The target is inositol monophosphatase from Oceanospirillales.

Target sequence: MQPLVNLALRAARNAGQDLVRSLDRFDPYQSSDQEKSKFVADCAIGLEKSIIFELKNACPEDSYQGRETGFHSPAEGTPRNQWQICVIDDLVNFRVGLPDFAIIVSYIVNGKTEHTVVINPMNGDEFSASRGRGAQLNNRRLRCGQLREINQALIGFKTPNHTEGERAFENRQKITSLISQANDVRALGSSVLMMAYTAADRLHGAMLCDMDEFSLNAGSLIAHEAGCLTANLTGQPLIKAPADILVANPRLLKELIQKV

Starting nanobody, numbered sequentially along its chain: EVQLQASGGGLVQAGGSLRLSCAASRSLSSLFTMGWYRQAPGKQRELVASISSSGYTNYPDSVKGRFAISRDNAENTVYLQMNSLKPEDTAVYYCNTVTFRGQQFWGQGTQVTVSS

A model of the two together, with the target as the first chain:
């Protein structure tokens, strides 16, 4: 286990424990919509700041990018490398009380994701990956599956963020095609967790619309280090956020590009 | 869908103040963040201020201490108070929101011109 990955895991675990405690004390049935929105934002922002504070103490020469809090300059000197932090992916699942969401802590070197940690604090899943050193779930090495036939596959999906517009319509048609051809589908909410599940062969693949940079960087590293590939919905491998992506083992990915 | 209506731009002398308003077509309780971006001719659009549903604000160094974002949940409106304006603040200002689902919506721009 890489030293920076150990640091990220500790910070993410600490934030995850606080997040679960806050969620246990929150009563959604006695809360207005405004109170729910404030609670979600307080959790996301507060724990993101807590992670960044802990990382700054250990890595004072790095910069930090929080999805919610933005850029944080290094405590000392000029920036060496960058951390990316997202406490709650998916915000909708967290807000409604569905237990499928993740804390993301990633380390970026020369614009590339070098290390990432993705944990679900509700079930104890701790995914990690380091460039060129593989991916893990709870200290077990990850390898994606070898299933090649879409009609035997369990495939995750995330619908477009918008209900209207030409791109959203086209992507929903691709999702309909996916549903008609796959053995079964799952719409779990968190895109980063569906990429991690694909890396762990819990899902055989996923079609994920409108991924942000934090989830894409983390999920892509975990998936690639487990032997999966990614492509956009037209089959091109170069992907920038916000992005619509396919992830699967190489053989299934080829079939997804061709048939969906 | 969320419609955003921006207003309050205009011409002002350096050192002056303006207040921009952004009215949302639905309750701010369904929106995760609200923000203001600006785009000067020939430049990329840049964040100027953001405010979360918890009231947490973000500013780039170029405007920190001079600009203040605030929200009025009862009016479904977000404000940008711009003080100590400089000619380099001249740009088209756009309001923006991000929902809990990650959807982004943009208002039409409002021109701010700061004369020296």
């Amino acid at each position: 286990m890489q030293p920076l990955v150990n640091l990220a895991l500790r910070a993410a675990r600490n934030a995850g424990q606080d997040l679960v405690r806050s969620l246990d004390r929150f009563d959604p049935y006695q809360s207005s919509d405004q109170e729910k929105s404030k609670f979600v934002a307080d959790c996301a922002i507060g724990l993101e700041k807590s992670i960044i504070f802990e990382l700054k103490n250990a890595c004072p020469e790095d910069s930090y990018q929080g999805r919610e809090t933005g850029f944080h300059s290094p405590a000392e000197g000029t920036p060496r490398n960058q951390w990316q932090i997202c406490v709650i992916d998916d915000l909708v699942n967290f807000r409604v009380g569905l237990p499928d969401f993740a804390i993301i802590v990633s380390y970026i070197v020369n614009g590339k994701t070098e290390h990432t940690v993705v944990i679900n604090p509700m079930n104890g899943d701790e995914f990690s990956a380091s460039r060129g050193r593989g991916a893990q779930l709870n200290n077990r090495r990850l390898r994606c599956g070898q299933l090649r036939e879409i009609n035997q596959a369990l495939i995750g999906f995330k619908t477009p963020n918008h209900t209207e517009g030409e791109r959203a319509f086209e992507n929903r048609q691709k999702i309909t095609s996916l549903i008609s051809q796959a053995n079964d589908v799952r719409a779990l909410g968190s895109s980063v967790l569906m990429m991690a599940y694909t890396a762990a062969d819990r899902l055989h693949g996923a079609m994920l619309c409108d991924m942000d940079e934090f989830s894409l960087n983390a999920g892509s590293l975990i998936a690639h280090e487990a032997g999966c590939l990614t492509a956009n919905l037209t089959g091109q491998p170069l992907i920038k956020a916000p992005a619509d992506i396919l992830v699967a083992n190489p053989r299934l990915l080829k079939e997804l590009i061709q048939k969906v | 869908e969320v419609q955003l209506q921006a207003s309050g731009g205009g011409l002002v002398q350096a050192g002056g103040s303006l207040r921009l308003s952004c009215a949302a077509s639905r309750s701010l309780s369904s929106l995760f963040t609200m923000g203001w971006y600006r785009q000067a001719p020939g430049k990329q659009r840049e964040l100027v201020a953001s405010i979360s549903s918890s009231g947490y604000t973000n500013y780039p160094d170029s405007v920190k201490g001079r600009f203040a974002i605030s929200r009025d949940n009862a009016e479904n409106t977000v404000y940008l108070q711009m003080n100590s304006l400089k000619p380099e603040d001249t740009a088209v200002y756009y309001c923006n929101t991000v929902t809990f689902r990650g959807q982004q919506f943009w208002g039409q721009g409002t021109q701010v011109t700061v004369s020296s």

All structures and binding effects described here are computed, and none is measured.

Q: The binder's Ser29 (CDR1) touches the target's Asp33, Gln34 and Ser37, and its Asn58 (CDR2) meets the target's Glu68 and Thr69. What do glutamate in place of Ser29 and histidine in place of Asn58 do?

A: Predicted binding is greatly reduced, and the starting design remains the running best. No reliable pose emerges, and either substitution could be responsible.

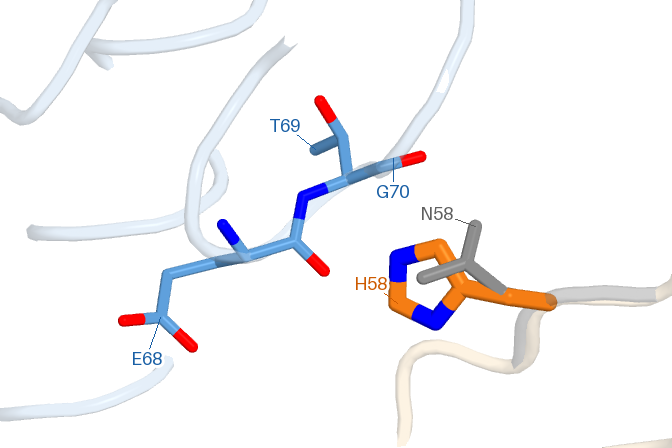
Histidine in place of Asn58, overlaid on the earlier pose near Glu68 and Thr69, with the old side chain gray, the new orange and target residues blue. These views use one predicted model apiece and draw its polar contacts as dashes; the discussion ignores those that don't recur across predictions.

Q: Ser30 (CDR1) has no steady contact, and Ser52 (CDR2) only grazes the target's Ala41 and Ile45. What about arginine in place of Ser30 and phenylalanine in place of Ser52?

A: The modelled interaction gets stronger, making this the running best. Arg30 forms a salt bridge with the target's Asp33, though near its like-charged Arg95. Phe52 packs against the target's Ile45 and Glu68. Either new contact could explain the gain.

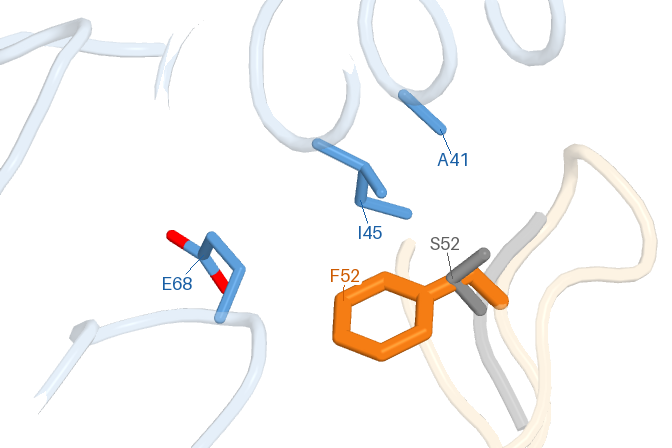
Phenylalanine in place of Ser52, with the target's Ala41, Ile45 and Glu68.

Q: Ser54 (CDR2) rests against Ala41 on a target helix. How does isoleucine in place of Ser54 fare?

A: It brings a large predicted loss and is dropped. The binder has no dependable pose, perhaps because a branched side chain needs more room than the helix leaves.

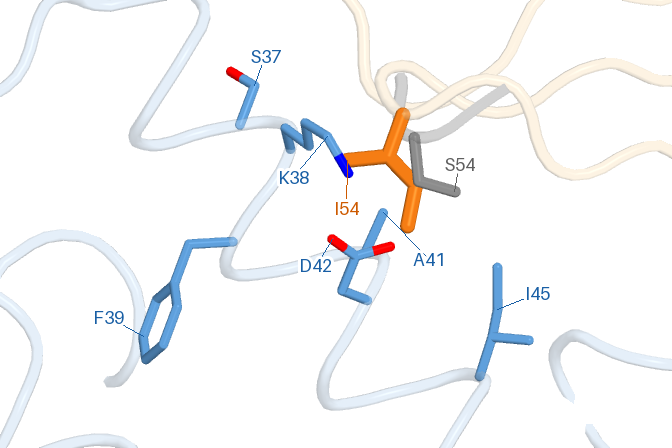
Isoleucine in place of Ser54, overlaid on the earlier pose near the target's Ala41 and Asp42.

Q: Phe32 (CDR1) packs against the target's Ala41, Glu68 and Leu91, while Gly102 (CDR3) brushes its Asn161. What follows from tyrosine in place of Phe32 and asparagine in place of Gly102?

A: Predicted binding is greatly improved, and both substitutions join the running best. Tyr32 keeps the ring's packing and adds a hydrogen bond to the target's Glu68, while Asn102 makes only faint contact. The added hydroxyl is a plausible cause, but its effect is not isolated.

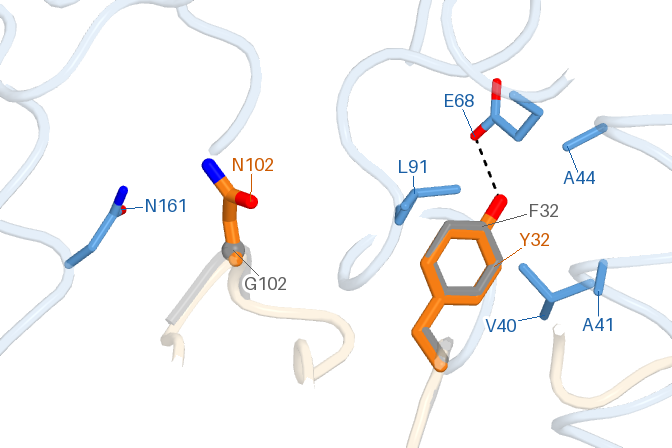
Tyrosine in place of Phe32 and asparagine in place of Gly102, with the target's Glu68, Leu91 and Asn161.

Q: Asn58 hydrogen-bonds to the backbone of the target's Glu68. What does glutamine in place of Asn58 do?

A: Predicted binding is essentially unchanged, so Asn58 stays. The longer amide bonds instead to the backbone of the target's Thr69 and packs against that residue, apparently an even trade.

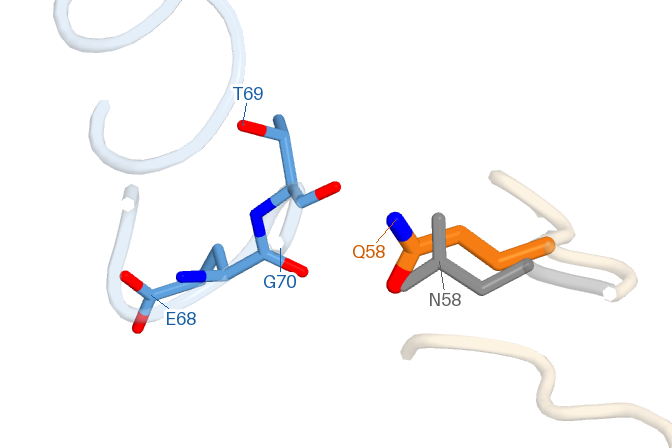
Glutamine in place of Asn58, with the target's Glu68 and Thr69.

Q: Tyr56 (CDR2) lies against the target's Ile45, Lys49 and Thr69. What happens with tryptophan in place of Tyr56?

A: The modelled interaction gets much weaker, and tyrosine is kept. Trp56 still touches the target's Ile45 and Thr69 but misses Lys49, and the binder's Asn58 loses its hydrogen bond. The wider ring may disturb the fit along this loop.

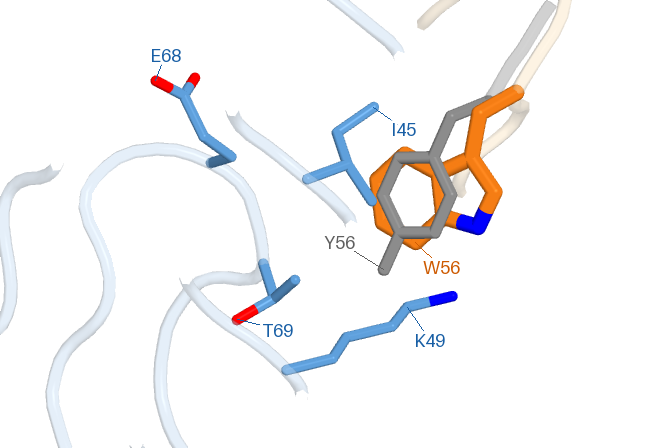
Tryptophan in place of Tyr56, with the target's Ile45, Lys49 and Thr69.

Q: Tyr32 and Phe52 both touch the target's Glu68, with Tyr32 also on its Ala41 and Leu91 and Phe52 on its Ile45. What about leucine in place of Tyr32 and lysine in place of Phe52?

A: A large predicted loss leaves the running best as it is. Lys52 keeps the packing and forms a salt bridge with the target's Glu68, but Leu32 hardly reaches its partners, and the hydrogen bonds from positions 32 and 58 disappear. The salt bridge and some extra CDR3 packing seem unable to compensate.

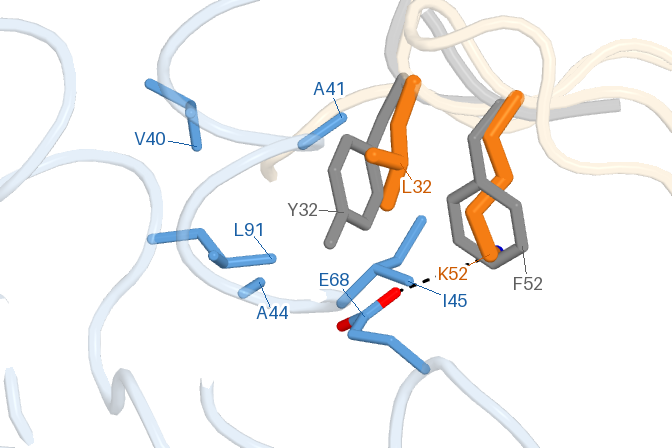
Leucine in place of Tyr32 and lysine in place of Phe52, with the target's Ile45, Glu68 and Leu91.

Q: In the running best, Ser54 touches the target's Ala41 and Asp42. How does histidine in place of Ser54 fare?

A: Predicted binding is sharply reduced, so serine stays. His54 additionally reaches the target's Lys38 and Ile45, but the binder's Arg30 no longer packs on the target's Asp33. As with isoleucine, extra bulk may disturb how the binder sits on the helix.

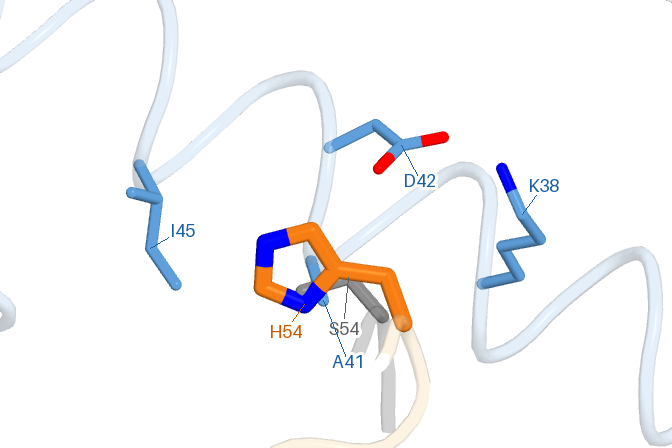
Histidine in place of Ser54, with the target's Lys38, Ala41, Asp42 and Ile45.

Q: In CDR3, Phe100 packs against the target's Ser37, Val40 and Arg95, and Asn102 grazes its Asn161. What do threonine in place of Phe100 and aspartate in place of Asn102 do?

A: The pair gives a large predicted loss and is discarded. No trustworthy pose results. Removing the ring probably costs packing, although the new charge could also contribute.

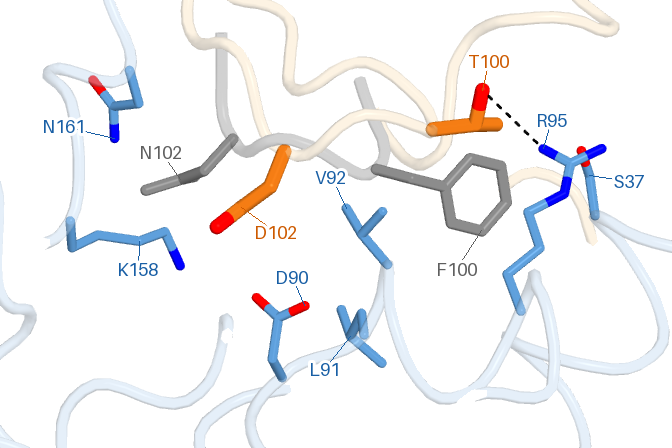
Threonine in place of Phe100 and aspartate in place of Asn102, with the target's Ser37, Arg95 and Asn161.

Q: Ser53 (CDR2) and Asn58 hydrogen-bond to the target's backbone at Ser37 and Glu68, respectively. What follows from threonine in place of Ser53 and phenylalanine in place of Asn58?

A: The modelled interaction gets far weaker, and neither is kept. Thr53 touches the target's Ser37 without bonding, Phe58 only skims its Thr69, and the binder's Ser54 loses contact with the target's Asp42. The missing hydrogen bonds probably matter, though their shares cannot be separated.

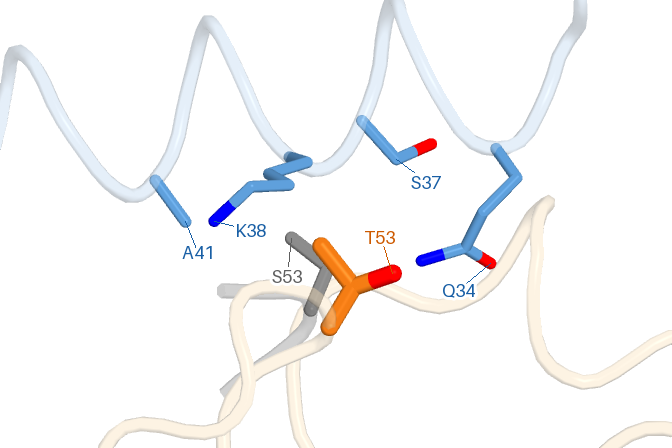
Threonine in place of Ser53, with the target's Ser37 and Ala41.

Q: Ser29 packs against the target's Asp33 and Gln34, and its backbone bonds to the target's Ser37. What happens with tyrosine in place of Ser29?

A: Predicted binding is greatly reduced, and the substitution is dropped. The pose becomes uncertain, perhaps because a large ring cannot fit where the binder's backbone approaches the helix so closely.

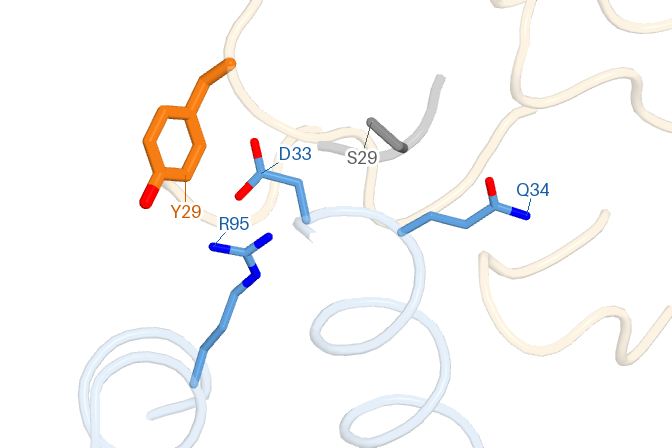
Tyrosine in place of Ser29, overlaid on the earlier pose near the target's Asp33 and Gln34.

Q: Phe52 and Tyr56 share the target's Ile45 and between them cover its Lys49, Glu68 and Thr69. What about glycine in place of Phe52 and arginine in place of Tyr56?

A: The predicted loss is large, so both rings stay. No reliable pose is found. Stripping aromatic cover from the target's Ile45 and bringing positive charge near its Lys49 are both possible causes.

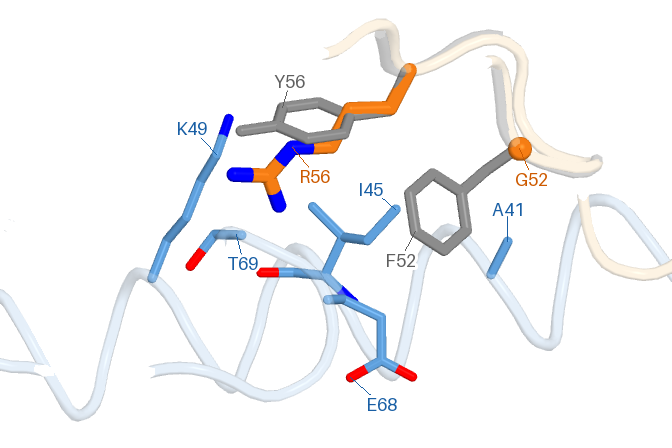
Glycine in place of Phe52 and arginine in place of Tyr56, overlaid on the earlier pose near the target's Ile45 and Lys49.

Q: With Ser54 against the target's Ala41 and Asp42, what does tyrosine in place of Ser54 do?

A: The modelled interaction gets much weaker, and the running best stands. The binder has no convincing pose. Isoleucine, histidine and tyrosine differ in chemistry but all exceed serine in size, which suggests that space is the limit.

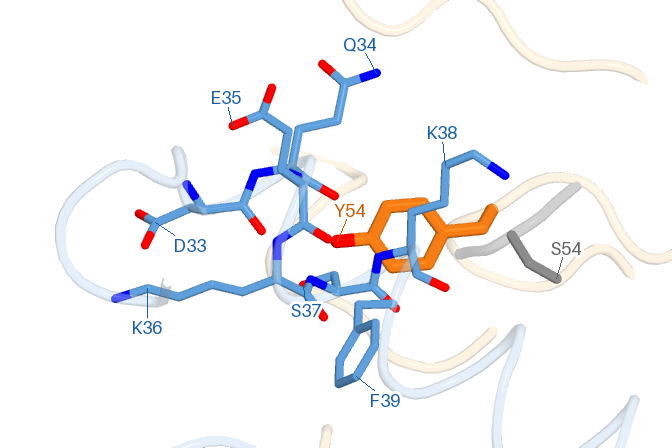
Tyrosine in place of Ser54, overlaid on the earlier pose near the target's Ser37 and Lys38.

Q: Ser29 meets the target's Asp33, Gln34 and Ser37, and Tyr32 meets its Ala41, Glu68 and Leu91. How do glycine in place of Ser29 and asparagine in place of Tyr32 fare?

A: Predicted binding is heavily reduced, and neither carries forward. The pose is unresolved. Glycine may loosen CDR1, and asparagine may be too short to replace the ring's packing.

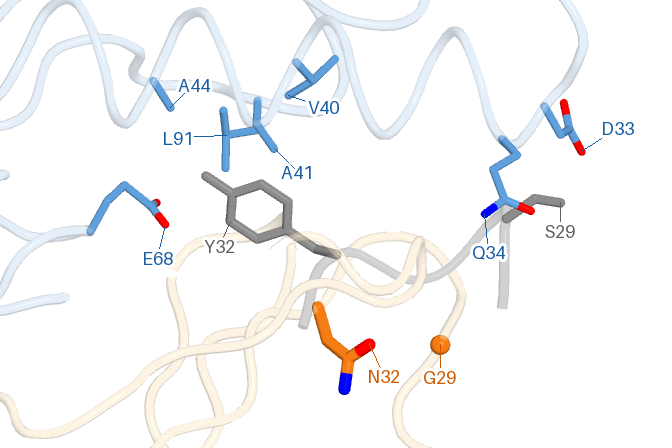
Glycine in place of Ser29 and asparagine in place of Tyr32, with the target's Asp33, Gln34, Glu68 and Leu91.

Q: Arg30 forms a salt bridge with the target's Asp33, and Gln104 (CDR3) bonds through its backbone to the target's His162. What follows from histidine in place of Arg30 and leucine in place of Gln104?

A: Predicted binding is about unchanged, so the running best is retained. His30 packs against the target's Asp33 without a salt bridge, Leu104 keeps the backbone bond, and the binder's framework Asn73 gains contact with the target's Gln34. The salt bridge seems dispensable here, perhaps because losing it also removes repulsion from the target's Arg95.

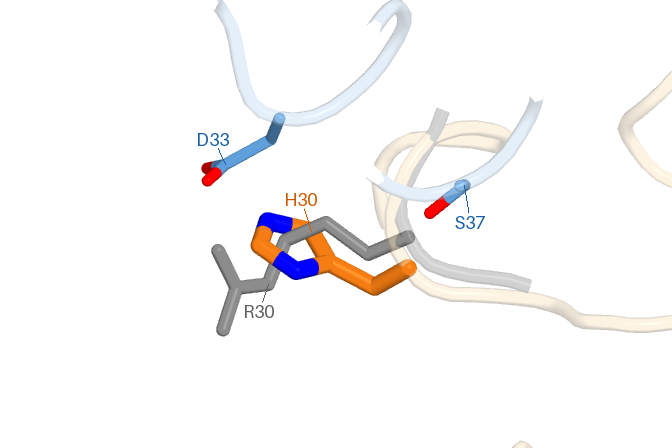
Histidine in place of Arg30, with the target's Asp33 and Ser37.

Q: Ser29 still touches the target's Asp33 and Gln34, with a backbone bond to its Ser37. What happens with aspartate in place of Ser29?

A: There is a predicted gain, and this design becomes the running best. Asp29 makes the same contacts as serine, so they do not explain the improvement. Its short side chain may fit where tyrosine's does not, even beside the target's acidic Asp33.

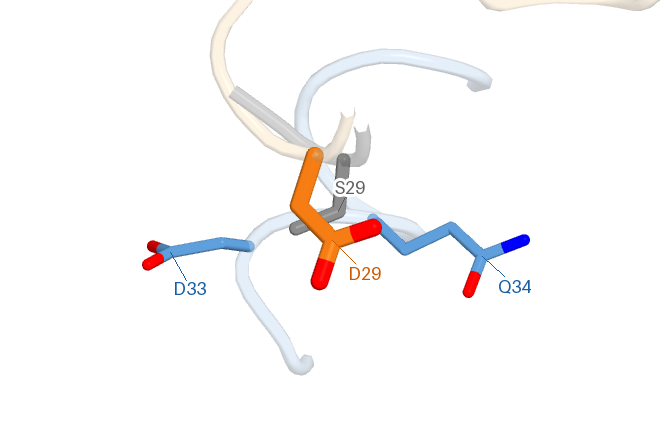
Aspartate in place of Ser29, with the target's Asp33 and Gln34.

Q: Arg30 pairs with the target's Asp33, and Tyr32 sits against its Ala41, Glu68 and Leu91. What do serine in place of Arg30 and valine in place of Tyr32 do?

A: The modelled interaction gets far weaker, and both are dropped. No dependable pose remains. Every design lacking a ring at position 32 fares poorly, which casts suspicion on valine, although each also carries another substitution.

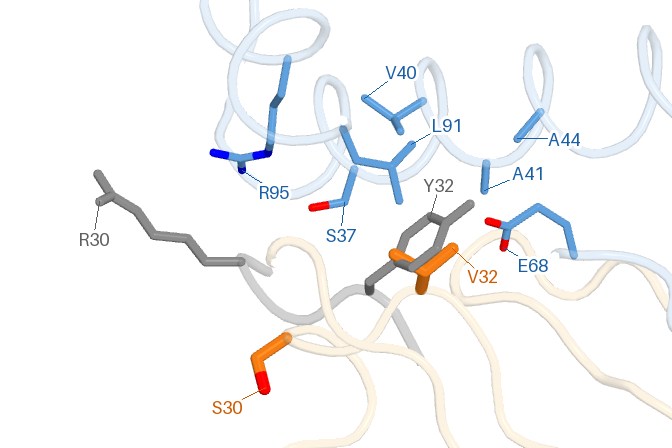
Serine in place of Arg30 and valine in place of Tyr32, with the target's Ala41, Glu68, Leu91 and Arg95.

The best design overall carries Asp29, Arg30, Tyr32, Phe52 and Asn102. It has a confidently modelled interface and a large predicted gain over the start.

Final sequence: EVQLQASGGGLVQAGGSLRLSCAASRSLDRLYTMGWYRQAPGKQRELVASIFSSGYTNYPDSVKGRFAISRDNAENTVYLQMNSLKPEDTAVYYCNTVTFRNQQFWGQGTQVTVSS

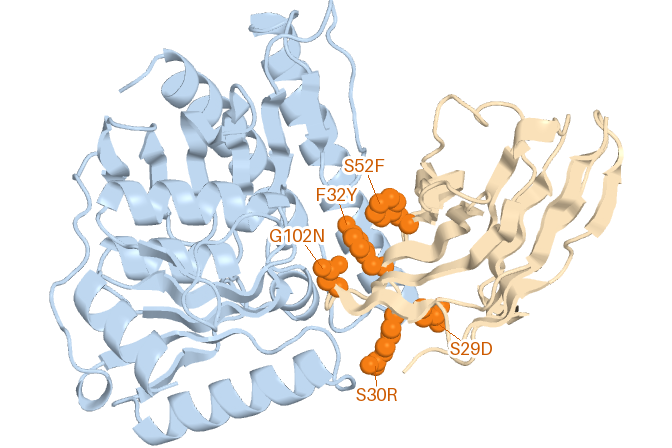
The whole final complex, with the target pale blue, the binder pale orange and side chains that differ from the start as orange spheres.

Against this target, the predictions favor aromatic packing supported by well-placed hydrogen bonds. The binder's Tyr32 covers the target's Ala41 and Leu91 and bonds to its Glu68. Phe52 and Tyr56 share the target's Ile45, and Phe100 lies against its Val40 and Arg95. The binder's residues 101 to 105 follow the target's loop from Thr159 to His162, with many hydrogen bonds involving backbone atoms.

Around the rings, the predictions favor short polar side chains on the binder: aspartate at 29, serine at 53 and 54, and an amide at 58. Arginine and histidine both appear workable at 30. The clearest things to avoid are bulk at 54, tyrosine at 29 and tryptophan at 56. Removing the rings at 32 or 100 also looks costly, though that evidence comes only from paired substitutions.